The nanobody covered a helical surface of a phasin domain-containing protein from Halomonadaceae, where hydrophobic and aromatic side chains lay among charged and polar ones. All structures and outcomes here were computed, not measured, with each change judged by how a structure prediction rated the interface.

Target sequence: MQDKMMDAFNTQTRQMFEPMRKMNSLMLNNMEKLTQYQLEAMKRYSQMGTERIRSATEIKDAESLRDFGTKQAEMMNELSQQMQEDARVMGEMSLQFKSEMEKLFSEAGQKMSEQATSAVKGEQPAKASSQSSRKN

Starting nanobody sequence: QVQLQESGGGLVQAGGSLRLSCAASGIFSSQNLLAWYRQTPGKQRERIAIIFSAVFTDYVDSVKGRFTISRDDAKNTMYLQMNSLIPEDTAVYYCNLLNLDSDDLGSFWGRGTQVTVSS

The predicted pose of the binder on its target:
């Protein structure tokens, strides 16, 4: 009797804290994923910017100034496109994080309900009452 | 740490198809963002397709509807199915793995495979 009660208590305690620990770990991992993606994106943007600065040091006459202006416009368009793509990726990461959190909440609630049901179900009183009263 | 090897490149006529493969030395995880890049001489490497999970993919406009990125985690391989190829698709194609795992952060590249589309 006491050994079974202690086992049930330990199991229920673990099931209560385990979802909290998993949620904290998931939150940390997703914050780290977003940060790493942002750093990679900033690296790409910085490299594009460095190339434009290098090109500016090569302006020597009207023709090279015109070429610089054309290439500057092209780079701004590419930067804008990359920023839009990166925003979509980070948005998807955020949506997947939200979905994973909702799944963990749902699974934790089901496990807690199943454990509570198993702990009580040894007598089976709900099944007998619902079956006998429906059709007359 | 992760080594990537592309294969499946080659010469193909316009309108044709190729399937690129990228085999990894390690196991893909849900923390990996996988991508295909391509580069023509004298231009910057362009990211053309990404896959983050079985359900999220994204493509640049120039390849949308023609290229399909996929991954097979059981084989540690990513694929790029390229259909309706045009001469502008001629480039060296690189596979990229961005590891977003906090324990092994990094970006890893393959050696590249040449794709040449003749008219």
């Amino acid at each position: 009797m006491q050994d079974k009660m202690m086992d049930a208590f330990n199991t229920q305690t673990r099931q209560m804290f385990e979802p909290m620990r998993k949620m904290n770990s998931l939150m940390l991992n997703n914050m780290e994923k977003l940060t790493q993606y942002q750093l990679e994106a900033m690296k790409r943007y910085s490299q594009m910017g460095t190339e434009r600065i290098r090109s500016a040091t090569e302006i020597k006459d009207a023709e090279s100034l015109r070429d610089f202006g054309t290439k500057q416009a092209e780079m701004m368009n590419e930067l804008s496109q990359q920023m839009q793509e990166d925003a979509r990726v980070m948005g998807e990461m955020s949506l997947q994080f939200k979905s994973e959190m909702e799944k963990l909440f749902s699974e934790a609630g089901q496990k807690m309900s199943e454990q509570a049901t198993s702990a009580v179900k040894g007598e089976q009183p709900a099944k007998a009452s619902s079956q006998s009263s429906r059709k007359n | 740490q992760v080594q990537l090897q592309e294969s499946g490149g080659g010469l193909v006529q316009a309108g044709g198809s190729l399937r690129l493969s990228c085999a990894a030395s390690g196991i893909f995880s849900s923390q990996n963002l996988l991508a295909w890049y391509r580069q023509t001489p004298g231009k910057q490497r362009e990211r053309i397709a990404i896959i983050f999970s079985a359900v999220f993919t994204d493509y640049v406009d120039s390849v949308k509807g023609r290229f399909t990125i996929s991954r097979d985690d059981a084989k540690n391989t990513m694929y790029l199915q390229m259909n309706s190829l045009i001469p502008e698709d001629t480039a060296v194609y690189y596979c990229n793995l961005l590891n977003l795992d906090s324990d092994d952060l990094g970006s890893f590249w393959g050696r590249g495979t040449q794709v040449t589309v003749s008219s």

Numbering is sequential along each chain and follows no antibody scheme. At the outset, the binder's CDR1 met the target's Lys33 and Tyr37, and its CDR2 covered Arg88, Val89, Glu92, Met93 and Gln96. CDR3 ran along the target from Glu32 to Glu40, while the binder's framework Arg47 formed a salt bridge with Asp86. Each variant was made from the best design so far and compared with it. Below, changed residues belong to the binder and the residues they touched to the target.

The first variant was I50R+F52Y+F56L+S102E. In CDR2, Ile50 had grazed Val89, Phe52 had rested on Met93 and Gln96, and Phe56 on Val89 and Glu92; in CDR3, Ser102 had hydrogen-bonded to Glu32. The combination was predicted to bind worse and could not be placed reliably. Arginine near hydrophobic Val89, or glutamate near acidic Glu32, may have been responsible.

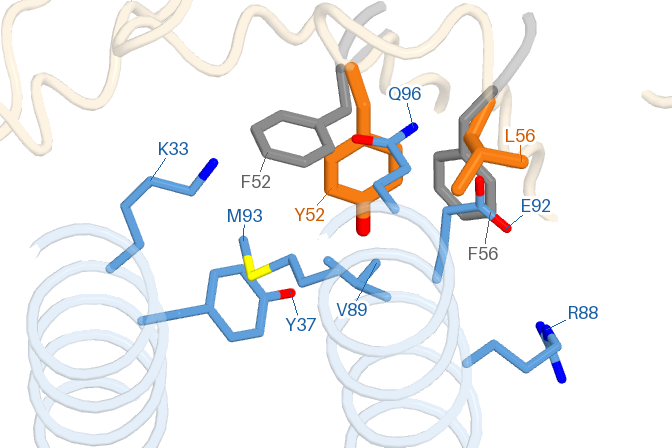
F52Y and F56L overlaid on the earlier pose near Val89, Glu92 and Met93, with old side chains gray, new ones orange and target residues blue. Each close-up shows one of several predicted models, with close polar atoms joined by dashes; a bond that most other predictions lack is treated as absent in the text.

L100V+S102D+L105Y+S107L altered CDR3, where Leu100 had contacted Lys33 and Gln36, Ser102 had bonded to Glu32, Leu105 had met Gln36 and Ser107 had brushed Glu40. It was expected to reduce affinity greatly, and its position was uncertain. Repulsion from Glu32 was again plausible, though no single change could be blamed.

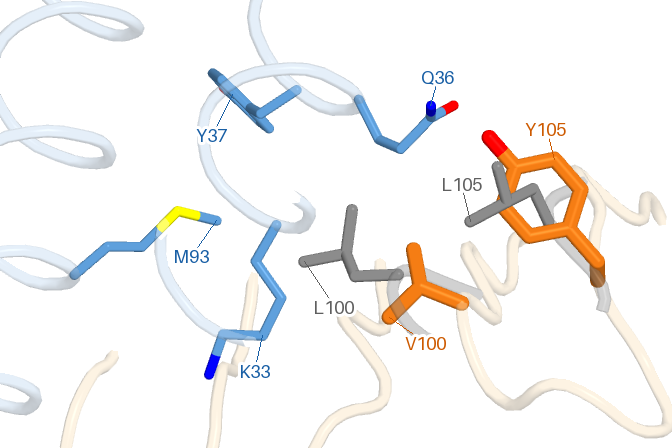
L100V and L105Y overlaid on the earlier pose beside Lys33, Gln36 and Tyr37.

L33Y replaced the CDR1 leucine lying against Tyr37. Predicted binding diminished sharply, and no dependable pose emerged. The larger, polar-tipped ring probably did not fit the space that leucine had filled.

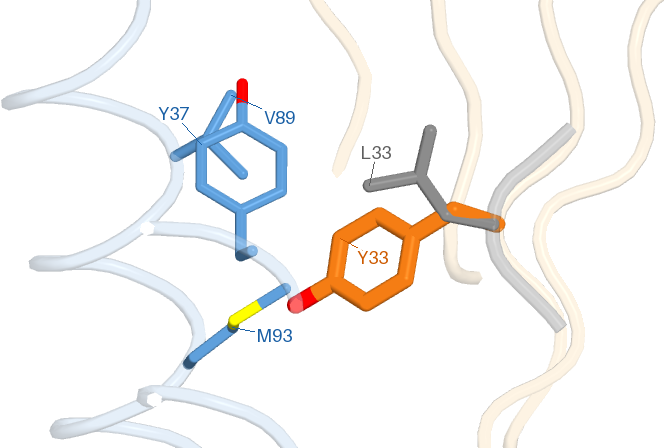
L33Y overlaid on the earlier pose near Tyr37, Val89 and Met93.

L105P changed a CDR3 leucine that rested on Gln36. This variant was predicted to bind better and became the best design so far. Proline kept the contact, and the binder's framework Glu46 newly met Glu78. Since proline restricts the backbone, it may have steadied the loop in a suitable shape.

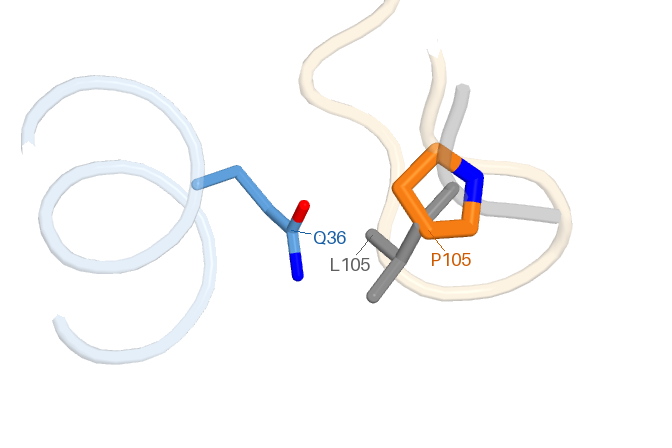
L105P beside Gln36.

Next came L33M+I50V+S53N+L100T. In the design now carrying Pro105, Leu33 touched Tyr37 and Val89, Ile50 touched Val89, Ser53 hydrogen-bonded to Gln96, and Leu100 spanned Lys33, Gln36, Tyr37 and Met93. The changes were expected to reduce affinity. The nanobody sat differently: Met33 moved to Lys33 and Gln36, Val50 had no consistent partner, and Asn53 and Thr100 both bonded to Lys33. These polar contacts apparently did not compensate for the lost hydrophobic ones.

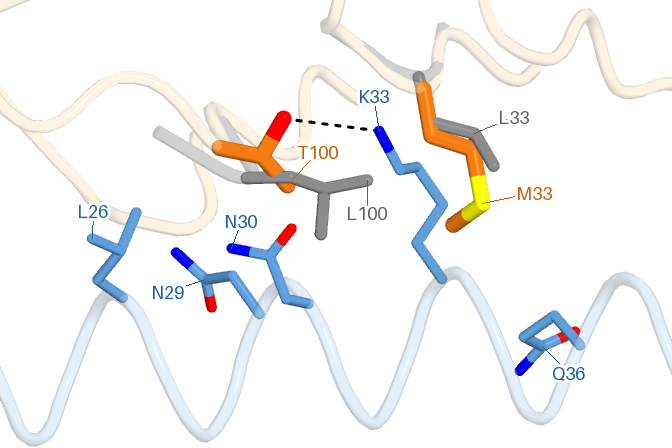
L100T and L33M near Asn29, Asn30, Lys33 and Gln36, with the old binder overlaid on the new pose.

L33D+F56L exchanged the leucine against Tyr37 and Val89 and the phenylalanine against Arg88, Val89 and Glu92. The pair was predicted to bind far worse, with no trustworthy placement. Burying a charge against hydrophobic groups is costly, which made Asp33 the likelier cause.

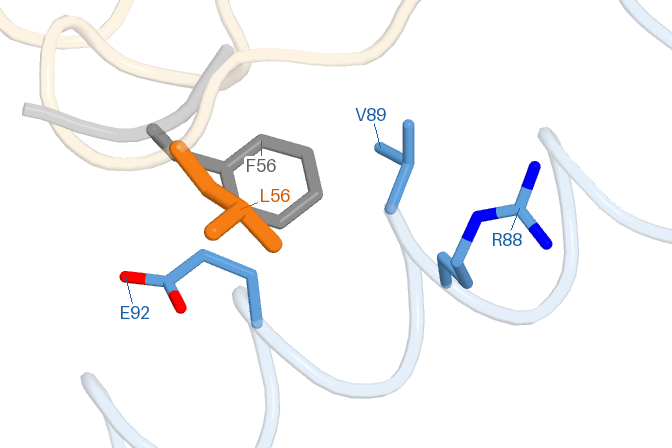
F56L overlaid on the earlier pose beside Arg88, Val89 and Glu92.

In F52L+F56Y+D58F+L100V, the original residues were Phe52 on Met93, Phe56 on Arg88, Val89 and Glu92, Asp58 in a salt bridge with Arg88, and Leu100 reaching from Lys33 to Met93. A large drop in affinity was expected. The pose shifted, with Leu52 on Glu92 and Met93, Tyr56 displaced to Leu95 and Gln96, and Phe58 against Glu85, Arg88 and Val89. Val100 no longer reached Tyr37 or Met93, and the binder's Leu33 lost Val89, suggesting a loosened hydrophobic center.

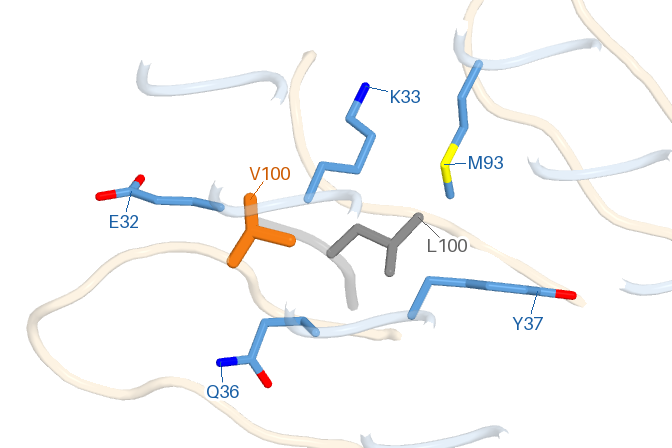
L100V among Glu32, Lys33, Gln36, Tyr37 and Met93.

L98Y substituted the CDR3 leucine that contacted Tyr37 and Glu40. It was predicted to diminish binding severely. The pose was too uncertain to interpret, but crowding by the larger side chain was a reasonable explanation.

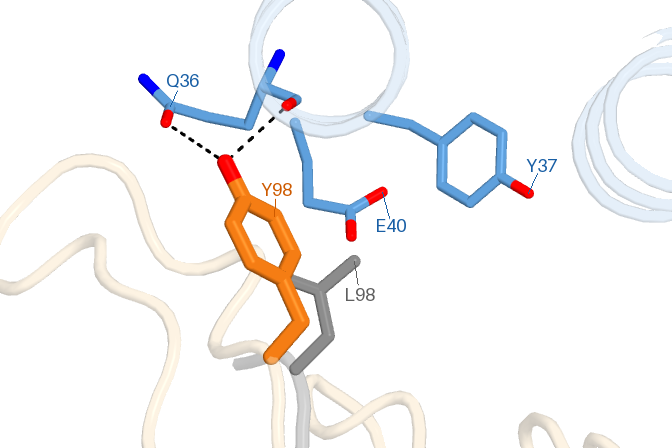
L98Y near Gln36, Tyr37 and Glu40.

L98F placed phenylalanine at the same site by Tyr37 and Glu40. The variant was predicted to bind worse. The ring kept both partners and added Gln36, while the binder's Leu100 lost that residue. Extra bulk here seemed to come at a neighbor's expense.

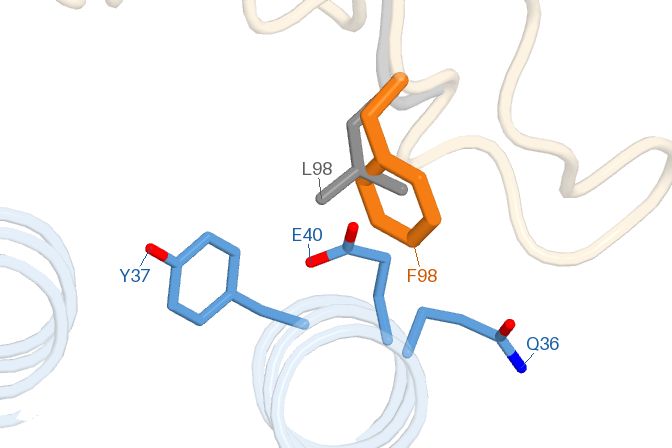
L98F beside Gln36, Tyr37 and Glu40.

F56Y+L98K added a hydroxyl to the ring over Arg88, Val89 and Glu92 and replaced the leucine by Tyr37 and Glu40. Expected affinity fell steeply, and the binding position was unresolved. Lysine might have paired with Glu40, but its length and charge may have been hard to accommodate; Tyr56 could also have contributed.

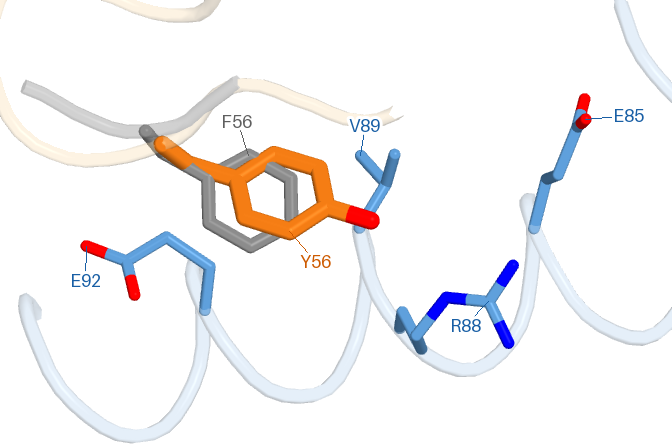
F56Y overlaid on the earlier pose near Glu85, Arg88, Val89 and Glu92.

L33M was then tried alone, at the leucine touching Tyr37 and Val89. This was expected to reduce affinity. Methionine retained both partners; elsewhere in the binder, Ser102 gained Gln36, Glu46 lost Glu78 and Phe56 lost Arg88. Together with the tyrosine and aspartate variants, this suggested a preference for leucine's branched hydrophobic shape.

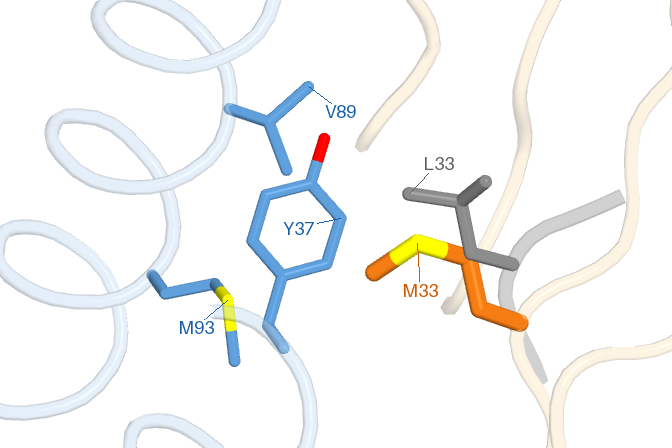
L33M near Tyr37, Val89 and Met93.

F52Y+L98V changed the phenylalanine on Met93 and the leucine on Tyr37 and Glu40. The pair was predicted to boost binding and was carried forward. Tyr52 kept Met93, touched Glu92 and hydrogen-bonded to Lys33, while Val98 contacted only Glu40. In the binder's framework, Gln44 reached Glu78 and Arg47 bonded to the backbone of Gln82. The new hydroxyl, reduced bulk at position 98, or both may have helped.

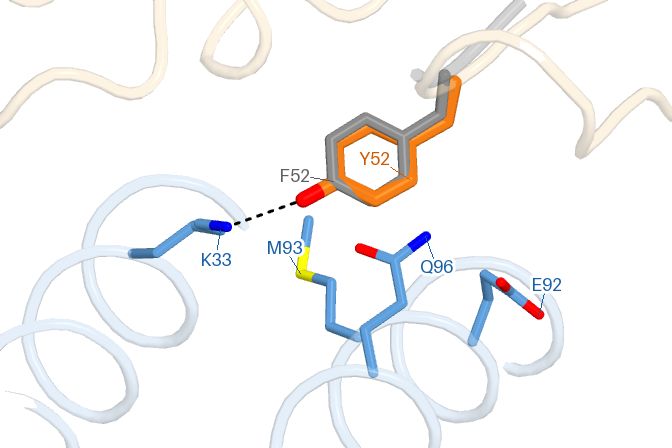
F52Y among Lys33, Glu92, Met93 and Gln96.

Y52L+F56L+D58N+S102G removed Tyr52 from Lys33, Glu92 and Met93, Phe56 from Arg88, Val89 and Glu92, Asp58 from its bridge with Arg88, and Ser102 from Glu32 and Gln36. It was predicted to bind worse. In a different pose, both leucines met Leu34 and Met93, Asn58 bonded to Arg88 and Glu92, and Gly102 had no lasting contact. Losing several polar anchors together may have let the binder slide.

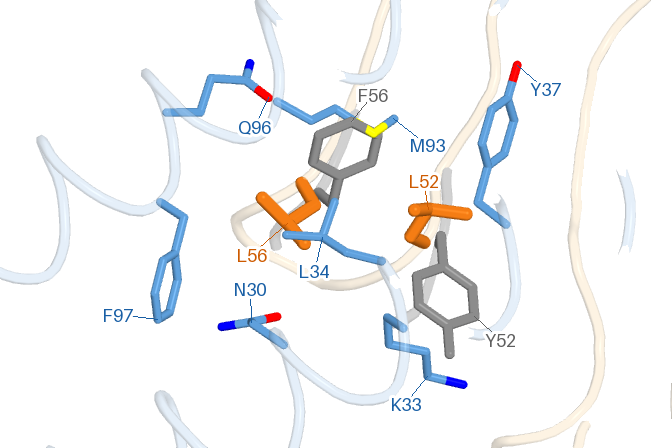
F56L and Y52L near Leu34, Tyr37, Met93 and Phe97, with the old binder overlaid on the new pose.

S30D+V55D+F56L+D58S involved Ser30 in CDR1 and Val55 in CDR2, neither in regular contact, along with Phe56 on Arg88, Val89 and Glu92, and Asp58, which bridged to Arg88 but lay near acidic Glu85. The set was expected to enhance affinity and became the best design so far. Asp30 formed a salt bridge and a backbone hydrogen bond with Lys33, and Leu56 covered Val89, Glu92 and Met93. Asp55 only skimmed Gln96, as Ser58 did Glu85, Arg88 and Val89. The new charge pair and relief of repulsion from Glu85 were plausible contributors, though neither was isolated. F56L had also appeared in three losing combinations, showing how little a group's outcome says about one member.

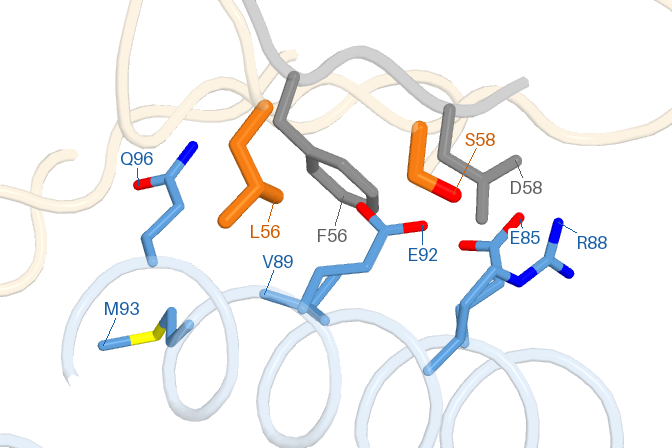
F56L and D58S near Glu85, Arg88, Val89, Glu92 and Met93.

S53Y replaced the CDR2 serine that hydrogen-bonded to Gln96. The change was predicted to diminish binding. Tyrosine merely brushed Gln96, and the binder also lost Asp30's backbone bond to Lys33, Leu56's contact with Met93 and Leu100's with Lys33. A small side chain probably allowed both the bond and a close approach.

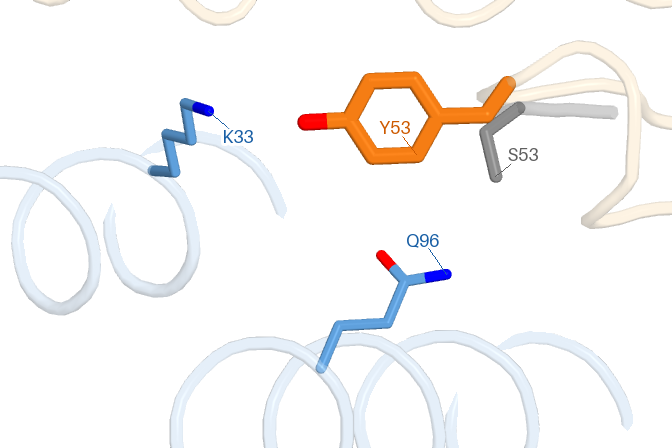
S53Y near Lys33 and Gln96.

Y52I+S58I exchanged the tyrosine linking Lys33 and Met93 and the serine lightly touching Glu85, Arg88 and Val89. This variant was predicted to bind far worse. Ile52 met Val89 and Met93, and Ile58 met Arg88, Val89 and Glu92, but the bond from position 52 to Lys33 vanished, as did the salt bridge from the binder's Asp30. Added hydrophobic contact seemed a poor substitute for that hold on the lysine.

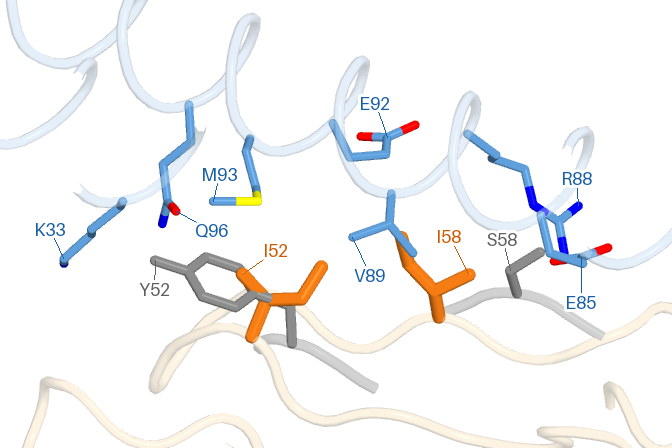
Y52I and S58I near Lys33, Arg88, Val89, Glu92 and Met93.

Q31N+S107T made conservative changes to Gln31, which grazed Lys33, and Ser107, which grazed Glu40. Predicted binding was essentially unchanged, so neither was kept. The new residues made the same faint contacts, consistent with peripheral positions.

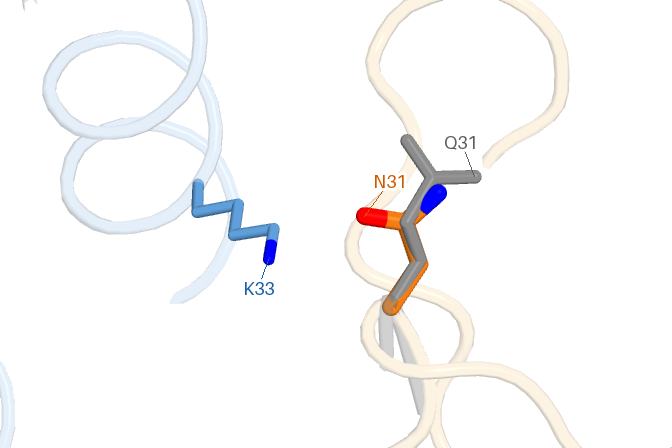
Q31N beside Lys33.

S102R replaced the serine that hydrogen-bonded to Glu32 and touched Gln36. It was expected to leave affinity about the same and was not adopted. Arginine lay against both residues but lost the hydrogen bond and formed no salt bridge. General attraction to Glu32 may have offset that loss.

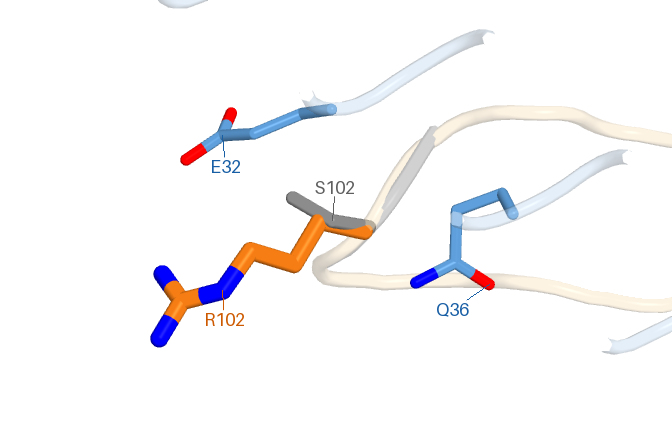
S102R beside Glu32 and Gln36.

The best design overall carried S30D+F52Y+V55D+F56L+D58S+L98V+L105P. It was predicted to bind far better than the starting nanobody, and its interface was modelled with confidence.

Final nanobody sequence: QVQLQESGGGLVQAGGSLRLSCAASGIFSDQNLLAWYRQTPGKQRERIAIIYSADLTSYVDSVKGRFTISRDDAKNTMYLQMNSLIPEDTAVYYCNLVNLDSDDPGSFWGRGTQVTVSS

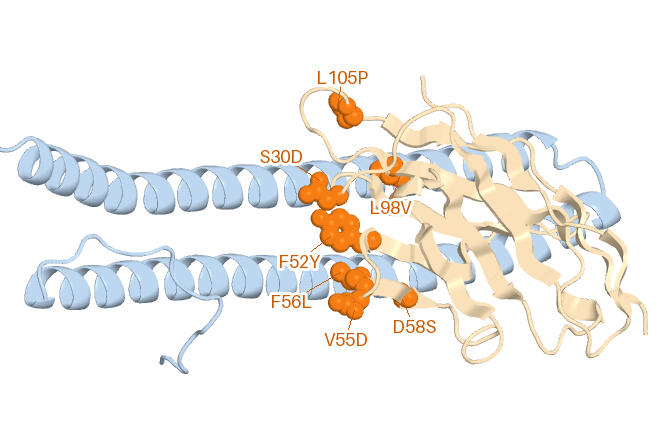
The final complex, with the target pale blue, the binder pale orange and side chains differing from the start shown as orange spheres.

The predictions favored a closely fitted hydrophobic center surrounded by polar anchors. Over the target's Tyr37, Val89 and Met93, the preferred binder placed leucines at 33, 56 and 100 and tyrosine at 52, with a compact valine at 98 beside Glu40. It held the target's Lys33 through Asp30 and Tyr52, and Gln96 through a small hydrogen-bonding serine at 53. Proline was favored at binder position 105, while 102 accepted serine or arginine. In the binder's framework, Arg47 paired with Asp86 and Gln44 lay along Glu74, Met75 and Glu78, although neither was varied.

The predictions argued most directly against aromatic rings at binder positions 33, 53 and 98, and against methionine at 33. Less certainly, because these changes came in groups, they disfavored a charge at 33 or 98, an acid at 102 facing the target's Glu32, a shorter side chain at 100, and an aliphatic residue at 52 that cannot hydrogen-bond to the target's Lys33.